Biochemist: The target is a SWIM-type domain-containing protein from Anopheles, possibly just one domain of it. The site is a largely hydrophobic surface of helices and loops, and our minibinder has 76 residues.

The target sequence is MNLYLDLVENNARHREKSALCEIDKTHLLELESLFGQALLSRAIGIVYGKQPITVHTTSDGQCHLLVVPGSKLGTVYKVFPAINFCACESFQDWVLRQRRQSTCKHVLAARLALILRRTKDEPLAANTCLALKQQFVSDCTK

The starting binder is NIFAKFLEKLFNFSDNEGSIVKIFEWIEEVAEVKGDLKLLKELKEALEVLEIESEELYEYLKKKIEKVIKKVEKKQ

Folding the sequences together gives this model.
């Protein structure tokens, strides 16, 4: 994830609680400049959508996984905060193959949800961080 | 080498460098835990094929994978 989103997150943490729940106009303009209006609009739609983005912490406490709802009911995409990768077709085609986008809407939505504090925390997951890493490595080679 | 092709695709997307380091390290960790020396050697080969321009990043990853390979070889 790029340095700009890290800086936006840090500044949000230093603001008053009520102000920390929203992106201000200056940050929105910078986000539009970085990601384009269409991608940003789709990501914001996910963040404020009816299905929450959930944060799953592994049983050993060492990893956090964001589960982002897909367009079809019952579909989800797993996003790790420090990794710009998603298994969705948009990431494979537009980001990796064609290099027309820096990320997909799911990765952007996950990061924005953390900044906006619009996530639902789940109880500790059954999986360890190592188990999630093993699954991720397997999925990356498919 | 499947991992080399996967990492090459991700690496050629330049704003993904931090993610490449994390993914490399996760593959390395998984292979070490399994004692999978073949996978570790494939990962090292992938590192050489990628032709990483940052000398600092390349040396960091190279030293790390070499140390892990030696550690796993001693257990066999």
């Amino acid at each position: 994830m790029n340095l700009y989103l890290d800086l936006v997150e840090n500044n949000a943490r230093h603001r008053e609680k009520s102000a920390l729940c929203e992106i201000d106009k200056t940050h929105l303009l910078e986000l539009e400049s970085l990601f384009g209006q269409a991608l940003l609009s789709r990501a914001i739609g996910i963040v404020y959508g009816k299905q929450p983005i959930t944060v799953h912490t592994t049983s050993d406490g060492q990893c956090h996984l964001l589960v982002v709802p897909g367009s079809k009911l019952g579909t989800v995409y797993k996003v790790f905060p420090a990794i710009n990768f998603c298994a969705c077709e948009s990431f494979q085609d537009w980001v990796l193959r064609q290099r027309r986008q820096s990320t997909c809407k799911h990765v952007l939505a996950a990061r924005l949800a953390l900044i906006l504090r619009r996530t639902k925390d789940e109880p500790l997951a059954a999986n360890t961080c190592l188990a999630l890493k093993q699954q991720f490595v397997s999925d990356c080679t498919k | 080498n499947i991992f080399a092709k996967f990492l090459e695709k991700l690496f050629n997307f330049s704003d993904n460098e931090g993610s490449i380091v994390k993914i490399f390290e996760w593959i390395e960790e998984v292979a070490e835990v399994k004692g999978d020396l073949k996978l570790l050697k494939e990962l090292k080969e992938a590192l050489e094929v990628l032709e990483i321009e940052s000398e600092e990043l390349y040396e960091y990853l190279k030293k790390k994978i070499e140390k892990v390979i030696k550690k796993v070889e001693k257990k066999q």

How do they meet?

Structural biologist: Every structure and binding effect we discuss is computed, not measured. The binder's first helix and the following loop reach target Phe85, Val95, Leu96 and Cys140. Its second helix runs across target Ile83, Lys133, Phe136 and Val137. Each trial changes the best binder so far, the parent.

Biochemist: The first trial combines W26I and K75Q. Trp26 lies against target Phe80, Ile83, Lys133 and Phe136, while Lys75 has no lasting contact. Is affinity left intact?

Structural biologist: Predicted affinity actually increases, and this becomes the parent. Ile26 keeps Phe80, Lys133 and Phe136 but gives up Ile83; Gln75 stays off the target. A smaller hydrophobic side chain may fit more easily, though neither replacement is tried alone.

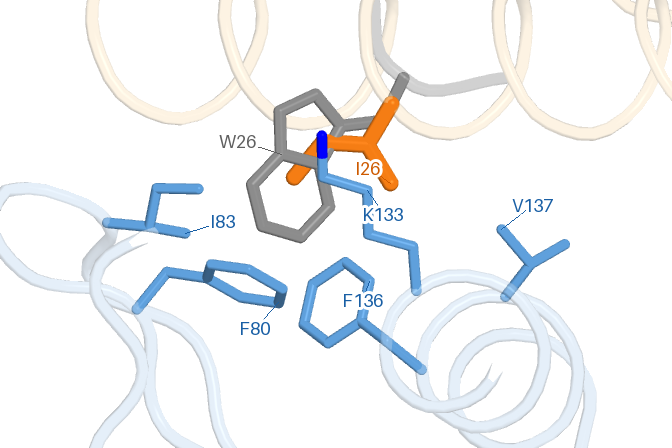
W26I beside target Phe80, Ile83, Lys133, Phe136 and Val137, with the old side chain gray, the new one orange and target residues blue. Only one of the repeated predictions is pictured each time, with dashes for its possible hydrogen bonds; the text goes by what most predictions agree on, which may be fewer bonds.

Biochemist: Lys9 grazes target Leu96 and Arg99. What's the likely effect of K9L?

Structural biologist: A predicted loss in binding, so Lys9 stays. Leu9 settles against Leu96, yet that hydrophobic contact brings no net benefit. Perhaps this edge position prefers a polar side chain.

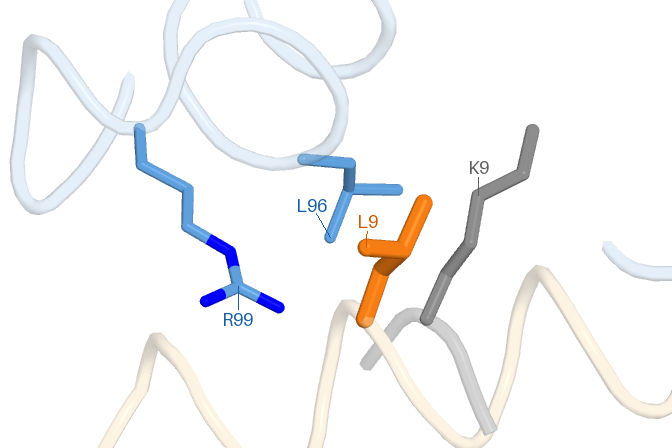
K9L with target Leu96 and Arg99.

Biochemist: Characterise the effect of G35N, at a loop glycine with no stable target contact.

Structural biologist: Neutral: predicted binding is essentially unaltered, and the parent stands. Asn35 doesn't engage the target either.

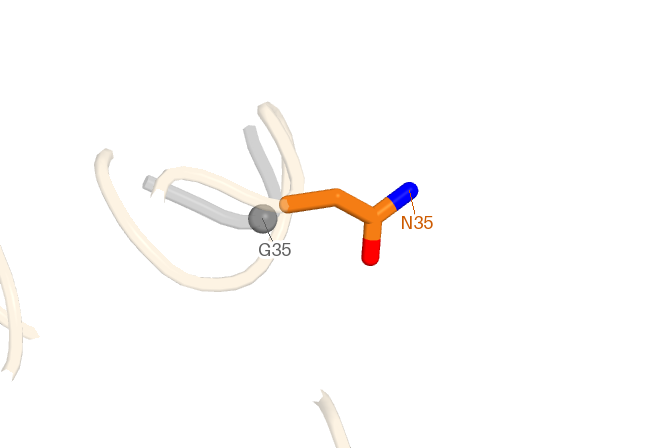
G35N, with no target residue near enough to draw.

Biochemist: Phe3 rests on target Val137 and Thr141, and Ile23 on target Ile83 and Phe136. Do F3S and I23L together preserve affinity?

Structural biologist: No, computed affinity drops, and we keep the parent. Ser3 loses touch with the target, while Leu23 retains Ile83 and Phe136. Binder Leu10 replaces Phe6 against target Phe85, and binder Ser19 loses its hydrogen bond to target Asn84. Removing the aromatic ring plausibly costs something, but either replacement could be responsible.

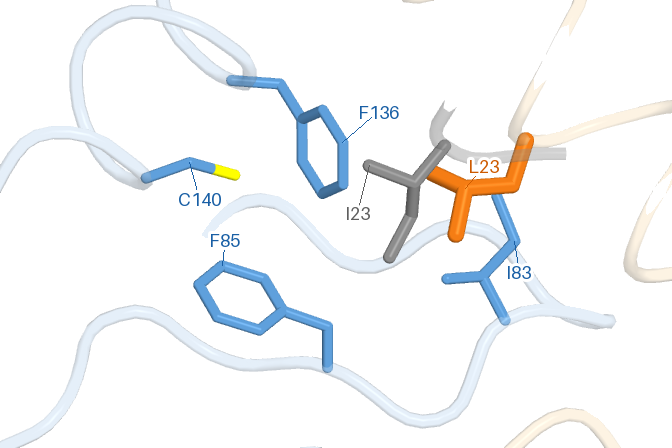
I23L with target Ile83, Phe85, Phe136 and Cys140.

Biochemist: Lys5, in the first helix, makes no steady contact. What's the likely effect of K5I?

Structural biologist: Likely weaker binding in the model, so it isn't adopted here. Ile5 also stays clear of the target, and the contacts offer no explanation.

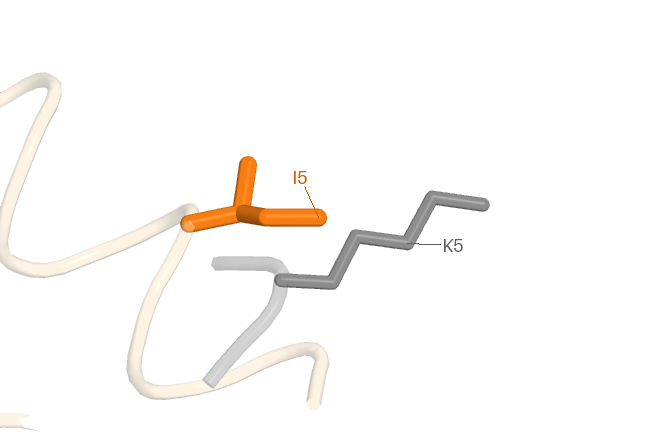
K5I, with no target residue in drawing range.

Biochemist: Val21, in the second helix, doesn't engage the target. Characterise the effect of V21K.

Structural biologist: Favourable: predicted binding improves, giving a new parent. Lys21 makes no lasting contact itself, but binder Asn12 now hydrogen-bonds to the backbone of target Leu96 and Arg97. Binder Phe13 gains Leu96, while Leu10 leaves it and target Phe91. The benefit seems indirect, perhaps because lysine suits an exposed helical position better than valine.

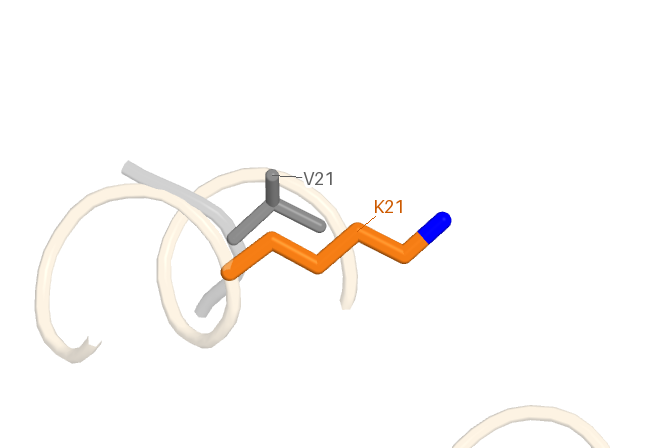
V21K, with no target residue close enough to show.

Biochemist: Ser19 touches target Ile83 and hydrogen-bonds to the backbone of target Asn84. Glu29 forms a salt bridge with target Lys133. Does affinity survive S19V with E29K?

Structural biologist: No, predicted affinity falls sharply, and both are discarded. Val19 keeps Ile83 but has no hydroxyl for the hydrogen bond. Lys29 disengages, presumably repelled by Lys133, and binder Lys22 loses target Ala82. I can't divide the loss between the replacements.

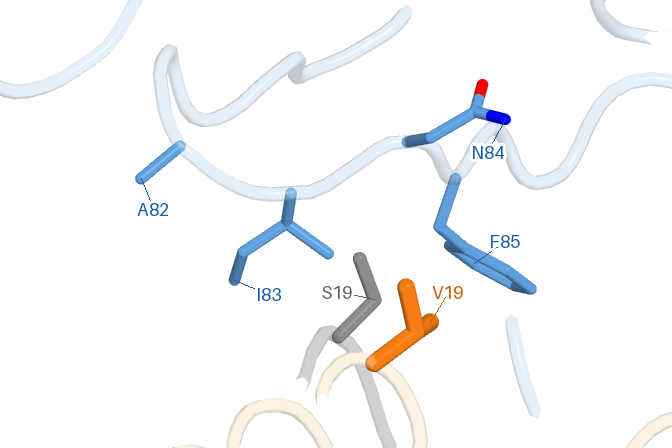
S19V with target Ala82, Ile83, Asn84 and Phe85.

Biochemist: Phe6 sits against target Phe85 and Cys140. What should we expect from F6I?

Structural biologist: A large predicted loss, so Phe6 remains. Ile6 reaches the same residues, but the binder shifts, Asn12 loses its bonds to target Leu96 and Arg97, and binder Phe13 leaves Leu96. The flat ring may position the first helix in a way a branched side chain cannot.

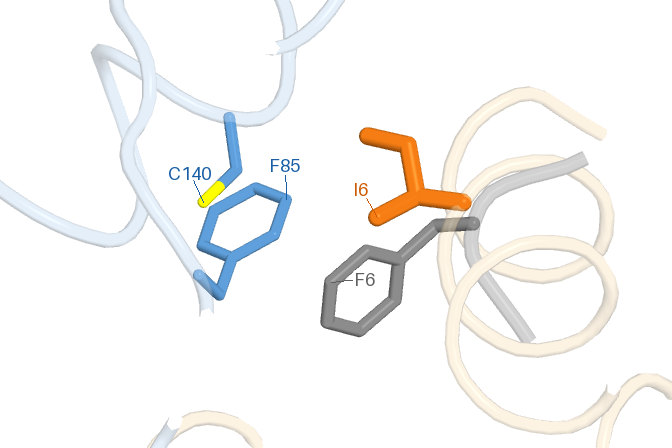
F6I with target Phe85 and Cys140, the old binder overlaid on the new pose.

Biochemist: In this parent, Ile23 contacts target Ile83, Phe85 and Phe136. Characterise the effect of I23V.

Structural biologist: Unfavourable: modelled binding suffers, and the parent stays. Val23 holds Ile83 and Phe136 but loses Phe85, and binder Asn12's bonds to target Leu96 and Arg97 go too. Valine, one carbon smaller, probably underfills the space.

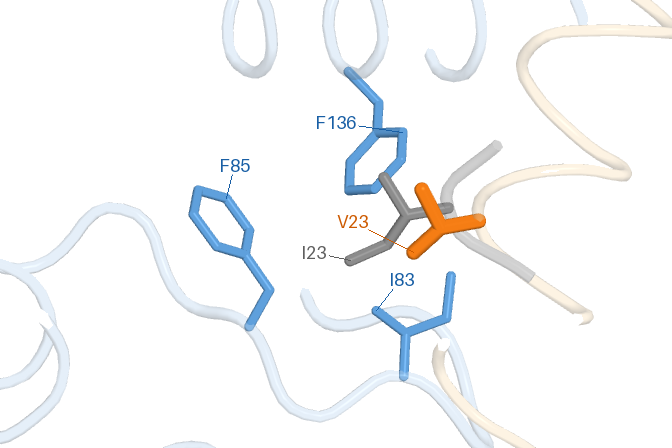
I23V with target Ile83, Phe85 and Phe136.

Biochemist: Does I23L alone, facing those same target residues, leave affinity intact?

Structural biologist: No, predicted affinity drops, so we keep isoleucine. Leu23 also misses Phe85. Binder Phe6 gains target Leu96, but binder Ile2 leaves target Thr141, and the same Asn12 bonds disappear. Leucine matches isoleucine in size, so shape appears to matter as well.

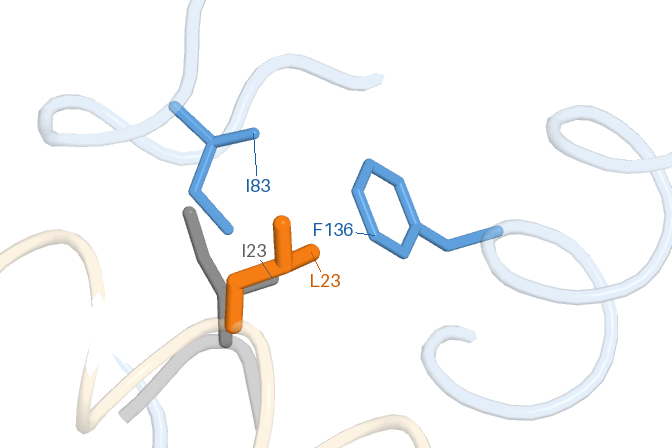
I23L with target Ile83 and Phe136, the old binder overlaid on the new pose.

Biochemist: Lys22 lies along target Ala82 and Ile83, next to Ile23 and its hydrophobic patch. What's the likely effect of K22E with I23L?

Structural biologist: A loss in computed binding, leaving the parent unchanged. Glu22 loses Ala82, Leu23 loses Phe85, and the binder moves. Its Ser19 gains a hydrogen bond to Ala82's backbone but leaves Ile83, while Asn12 releases target Leu96 and Arg97. I23L is unfavourable alone, so this says little about Glu22.

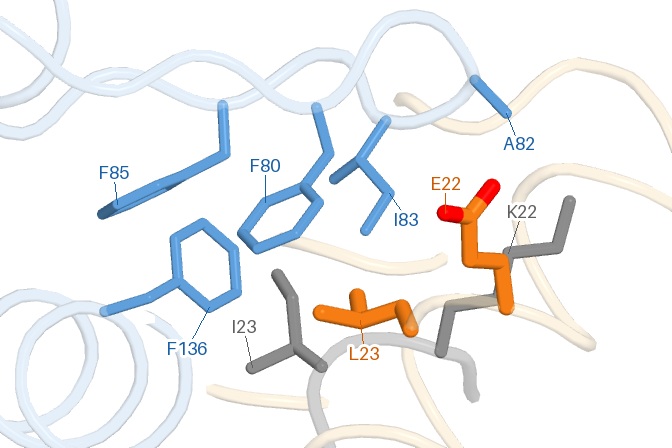
I23L and K22E with target Phe80, Ala82, Ile83, Phe85 and Phe136.

Biochemist: Characterise K22E paired with I27S. Lys22 contacts target Ala82 and Ile83, and Ile27 covers target Val137.

Structural biologist: Unfavourable in the prediction, and neither is kept. Glu22 retains those neighbours, but Ser27 only brushes Val137. Binder Ser19 again bonds to Ala82, while binder Lys9 leaves target Leu96 and Asn12 loses its bonds there and at Arg97. Serine probably covers a hydrophobic residue poorly, though the charge reversal may contribute.

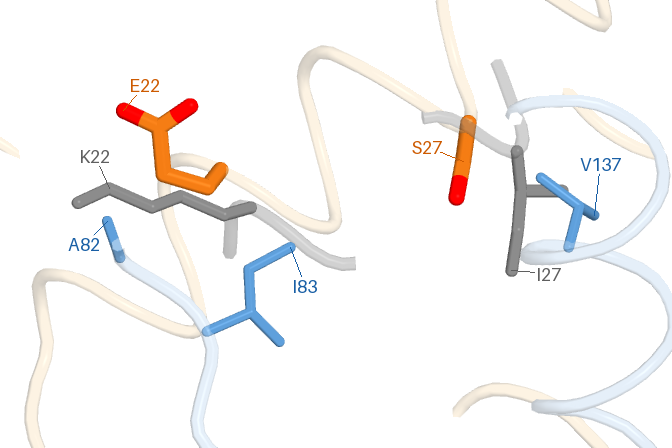
K22E and I27S with target Ala82, Ile83 and Val137.

Biochemist: Now K5I comes with L39Q. Lys5 has no steady contact, and Leu39, in the third helix, just skims target Val137. Is affinity maintained?

Structural biologist: Predicted affinity actually rises, and both enter the parent. Neither new residue engages the target, and binder Ile23 loses target Phe136, so contacts don't explain the gain. The earlier K5I result points toward L39Q, but that was a different parent, and L39Q is never tried alone.

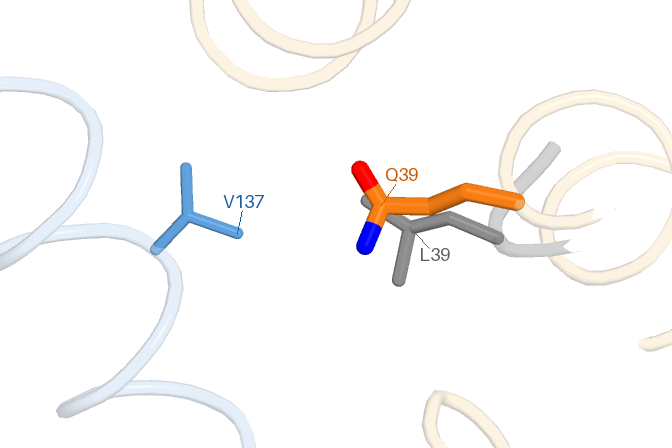
L39Q with target Val137.

Biochemist: Ile23 now rests on target Ile83 and Phe85. What's the likely effect of I23V in this parent?

Structural biologist: A large loss in predicted binding, so Ile23 stays. Val23 holds only Ile83, and binder Ser19 slips off that residue. Again, reaching Phe85 seems important.

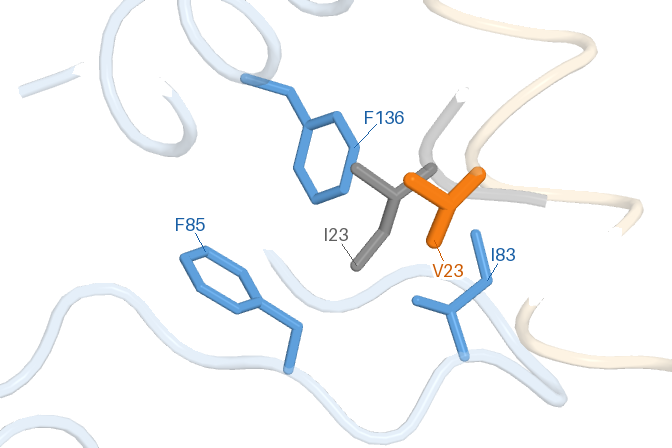
I23V with target Ile83, Phe85 and Phe136.

Biochemist: Characterise E8Q with F13I. Glu8 has no lasting contact, while Phe13 nestles against target Val95, Leu96 and Ser102.

Structural biologist: Unfavourable: computed binding weakens, and the parent stands. Gln8 stays clear, and Ile13 only skims target Asn84, Phe91, Val95 and Leu96. Binder Asp15 picks up target Met1, but binder Asn12 loses its bonds to target Leu96 and Arg97, as does binder Asn16 to target Asn84. I suspect the missing ring, though F13I isn't isolated.

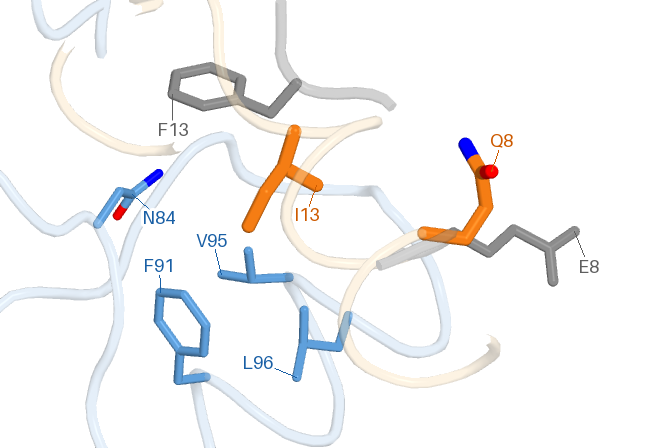
F13I and E8Q with target Asn84, Phe91, Val95 and Leu96, the old binder overlaid on the new pose.

Biochemist: Ala4 doesn't engage the target. Ser19 touches target Ile83 and Asn84, bonding to the latter's backbone. Do A4I and S19G leave affinity intact?

Structural biologist: No, modelled affinity drops, so neither carries forward. Ile4 makes no stable contact, and Gly19 merely grazes Ile83. Like valine, glycine lacks the hydroxyl, and it may also loosen the helix, although A4I could share the blame.

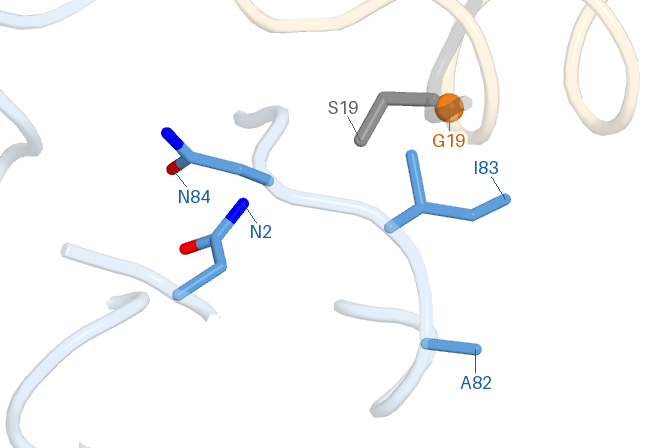
S19G with target Asn2, Ala82, Ile83 and Asn84.

Biochemist: What's the likely effect of K22E alone, with Lys22 against target Ala82 and Ile83?

Structural biologist: A large predicted loss, and Lys22 is retained. Glu22 keeps only Ile83. Binder Asn12's bonds to target Leu96 and Arg97 vanish, along with binder Asn16's to target Asn84. Glutamate touched Ala82 in an earlier unfavourable trial, so that contact can't be the whole story; lysine's charge or longer chain may matter.

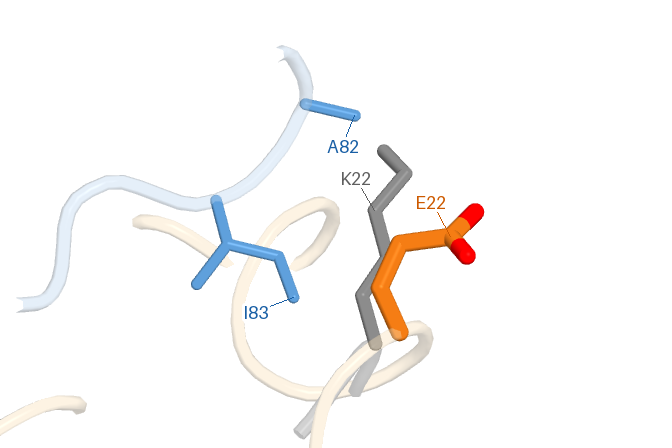
K22E with target Ala82 and Ile83.

Biochemist: Characterise F13L with I23W. Phe13 contacts target Val95, Leu96 and Ser102, and Ile23 contacts target Ile83 and Phe85.

Structural biologist: Strongly unfavourable for predicted binding, so the parent remains. Leu13 keeps Val95 and Leu96 but loses Ser102. Trp23 lies against target Phe136 and Cys140 instead of its usual partners, and binder Ile26 picks up Ile83. The same Asn12 and Asn16 bonds break. Tryptophan may be too bulky, but both replacements could contribute.

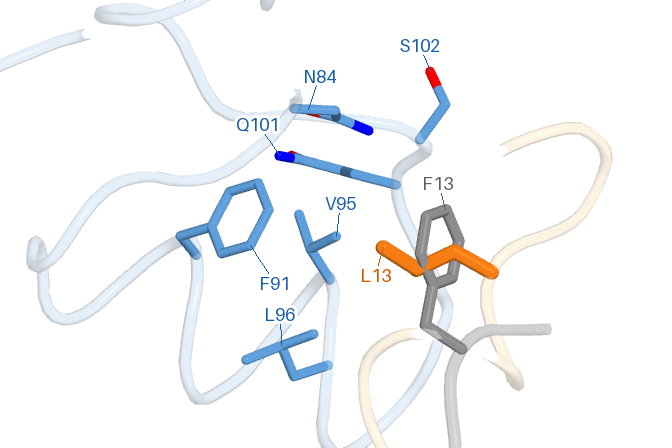
F13L with target Asn84, Phe91, Val95, Leu96, Gln101 and Ser102.

Biochemist: Which design is best overall?

Structural biologist: The one carrying K5I, V21K, W26I, L39Q and K75Q. It is predicted to bind far better than the start, with a confidently modelled interface, although only Ile26 among those replacements steadily touches the target.

Its sequence is NIFAIFLEKLFNFSDNEGSIKKIFEIIEEVAEVKGDLKQLKELKEALEVLEIESEELYEYLKKKIEKVIKKVEKQQ

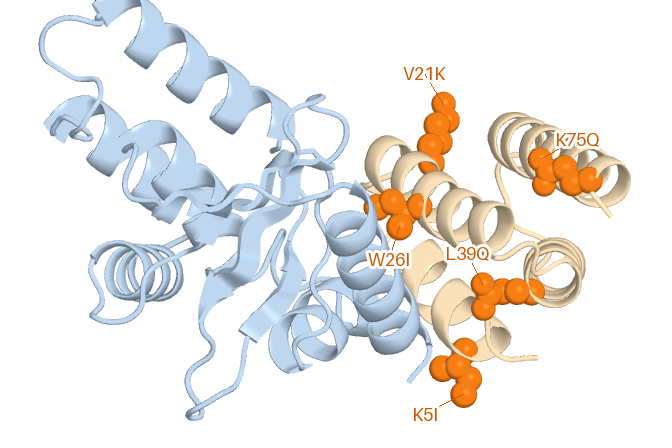
The final complex, with the target pale blue, the binder pale orange and side chains differing from the start as orange spheres.

Biochemist: So what does this target want from a binder?

Structural biologist: The predictions favour closely fitted hydrophobic side chains: binder Phe6 against target Phe85 and Cys140, Ile23 against target Ile83 and Phe85, and Lys22's long chain along target Ala82 and Ile83. Evidence from paired replacements also supports binder Phe3 at target Thr141, Phe13 at Val95 and Leu96, Ile26 at Phe80 and Phe136, and Ile27 at Val137. Binder Val30 and Val33 extend the interface but are never varied.

Around that core, the models favour polar partners for the target's backbone: binder Asn12 for Leu96 and Arg97, and binder Asn16 and Ser19 for Asn84. Binder Glu29 complements target Lys133. Positions off the interface matter too, as Lys21 suggests.

The predictions argue against isoleucine at binder position 6, leucine at 9, glutamate at 22, and valine or leucine at 23. More tentatively, avoid removing the rings at 3 and 13, the hydroxyl at 19 or the negative charge at 29, or putting tryptophan at 23 or serine at 27. Even a conservative replacement can unsettle hydrogen bonds elsewhere in the modelled interface.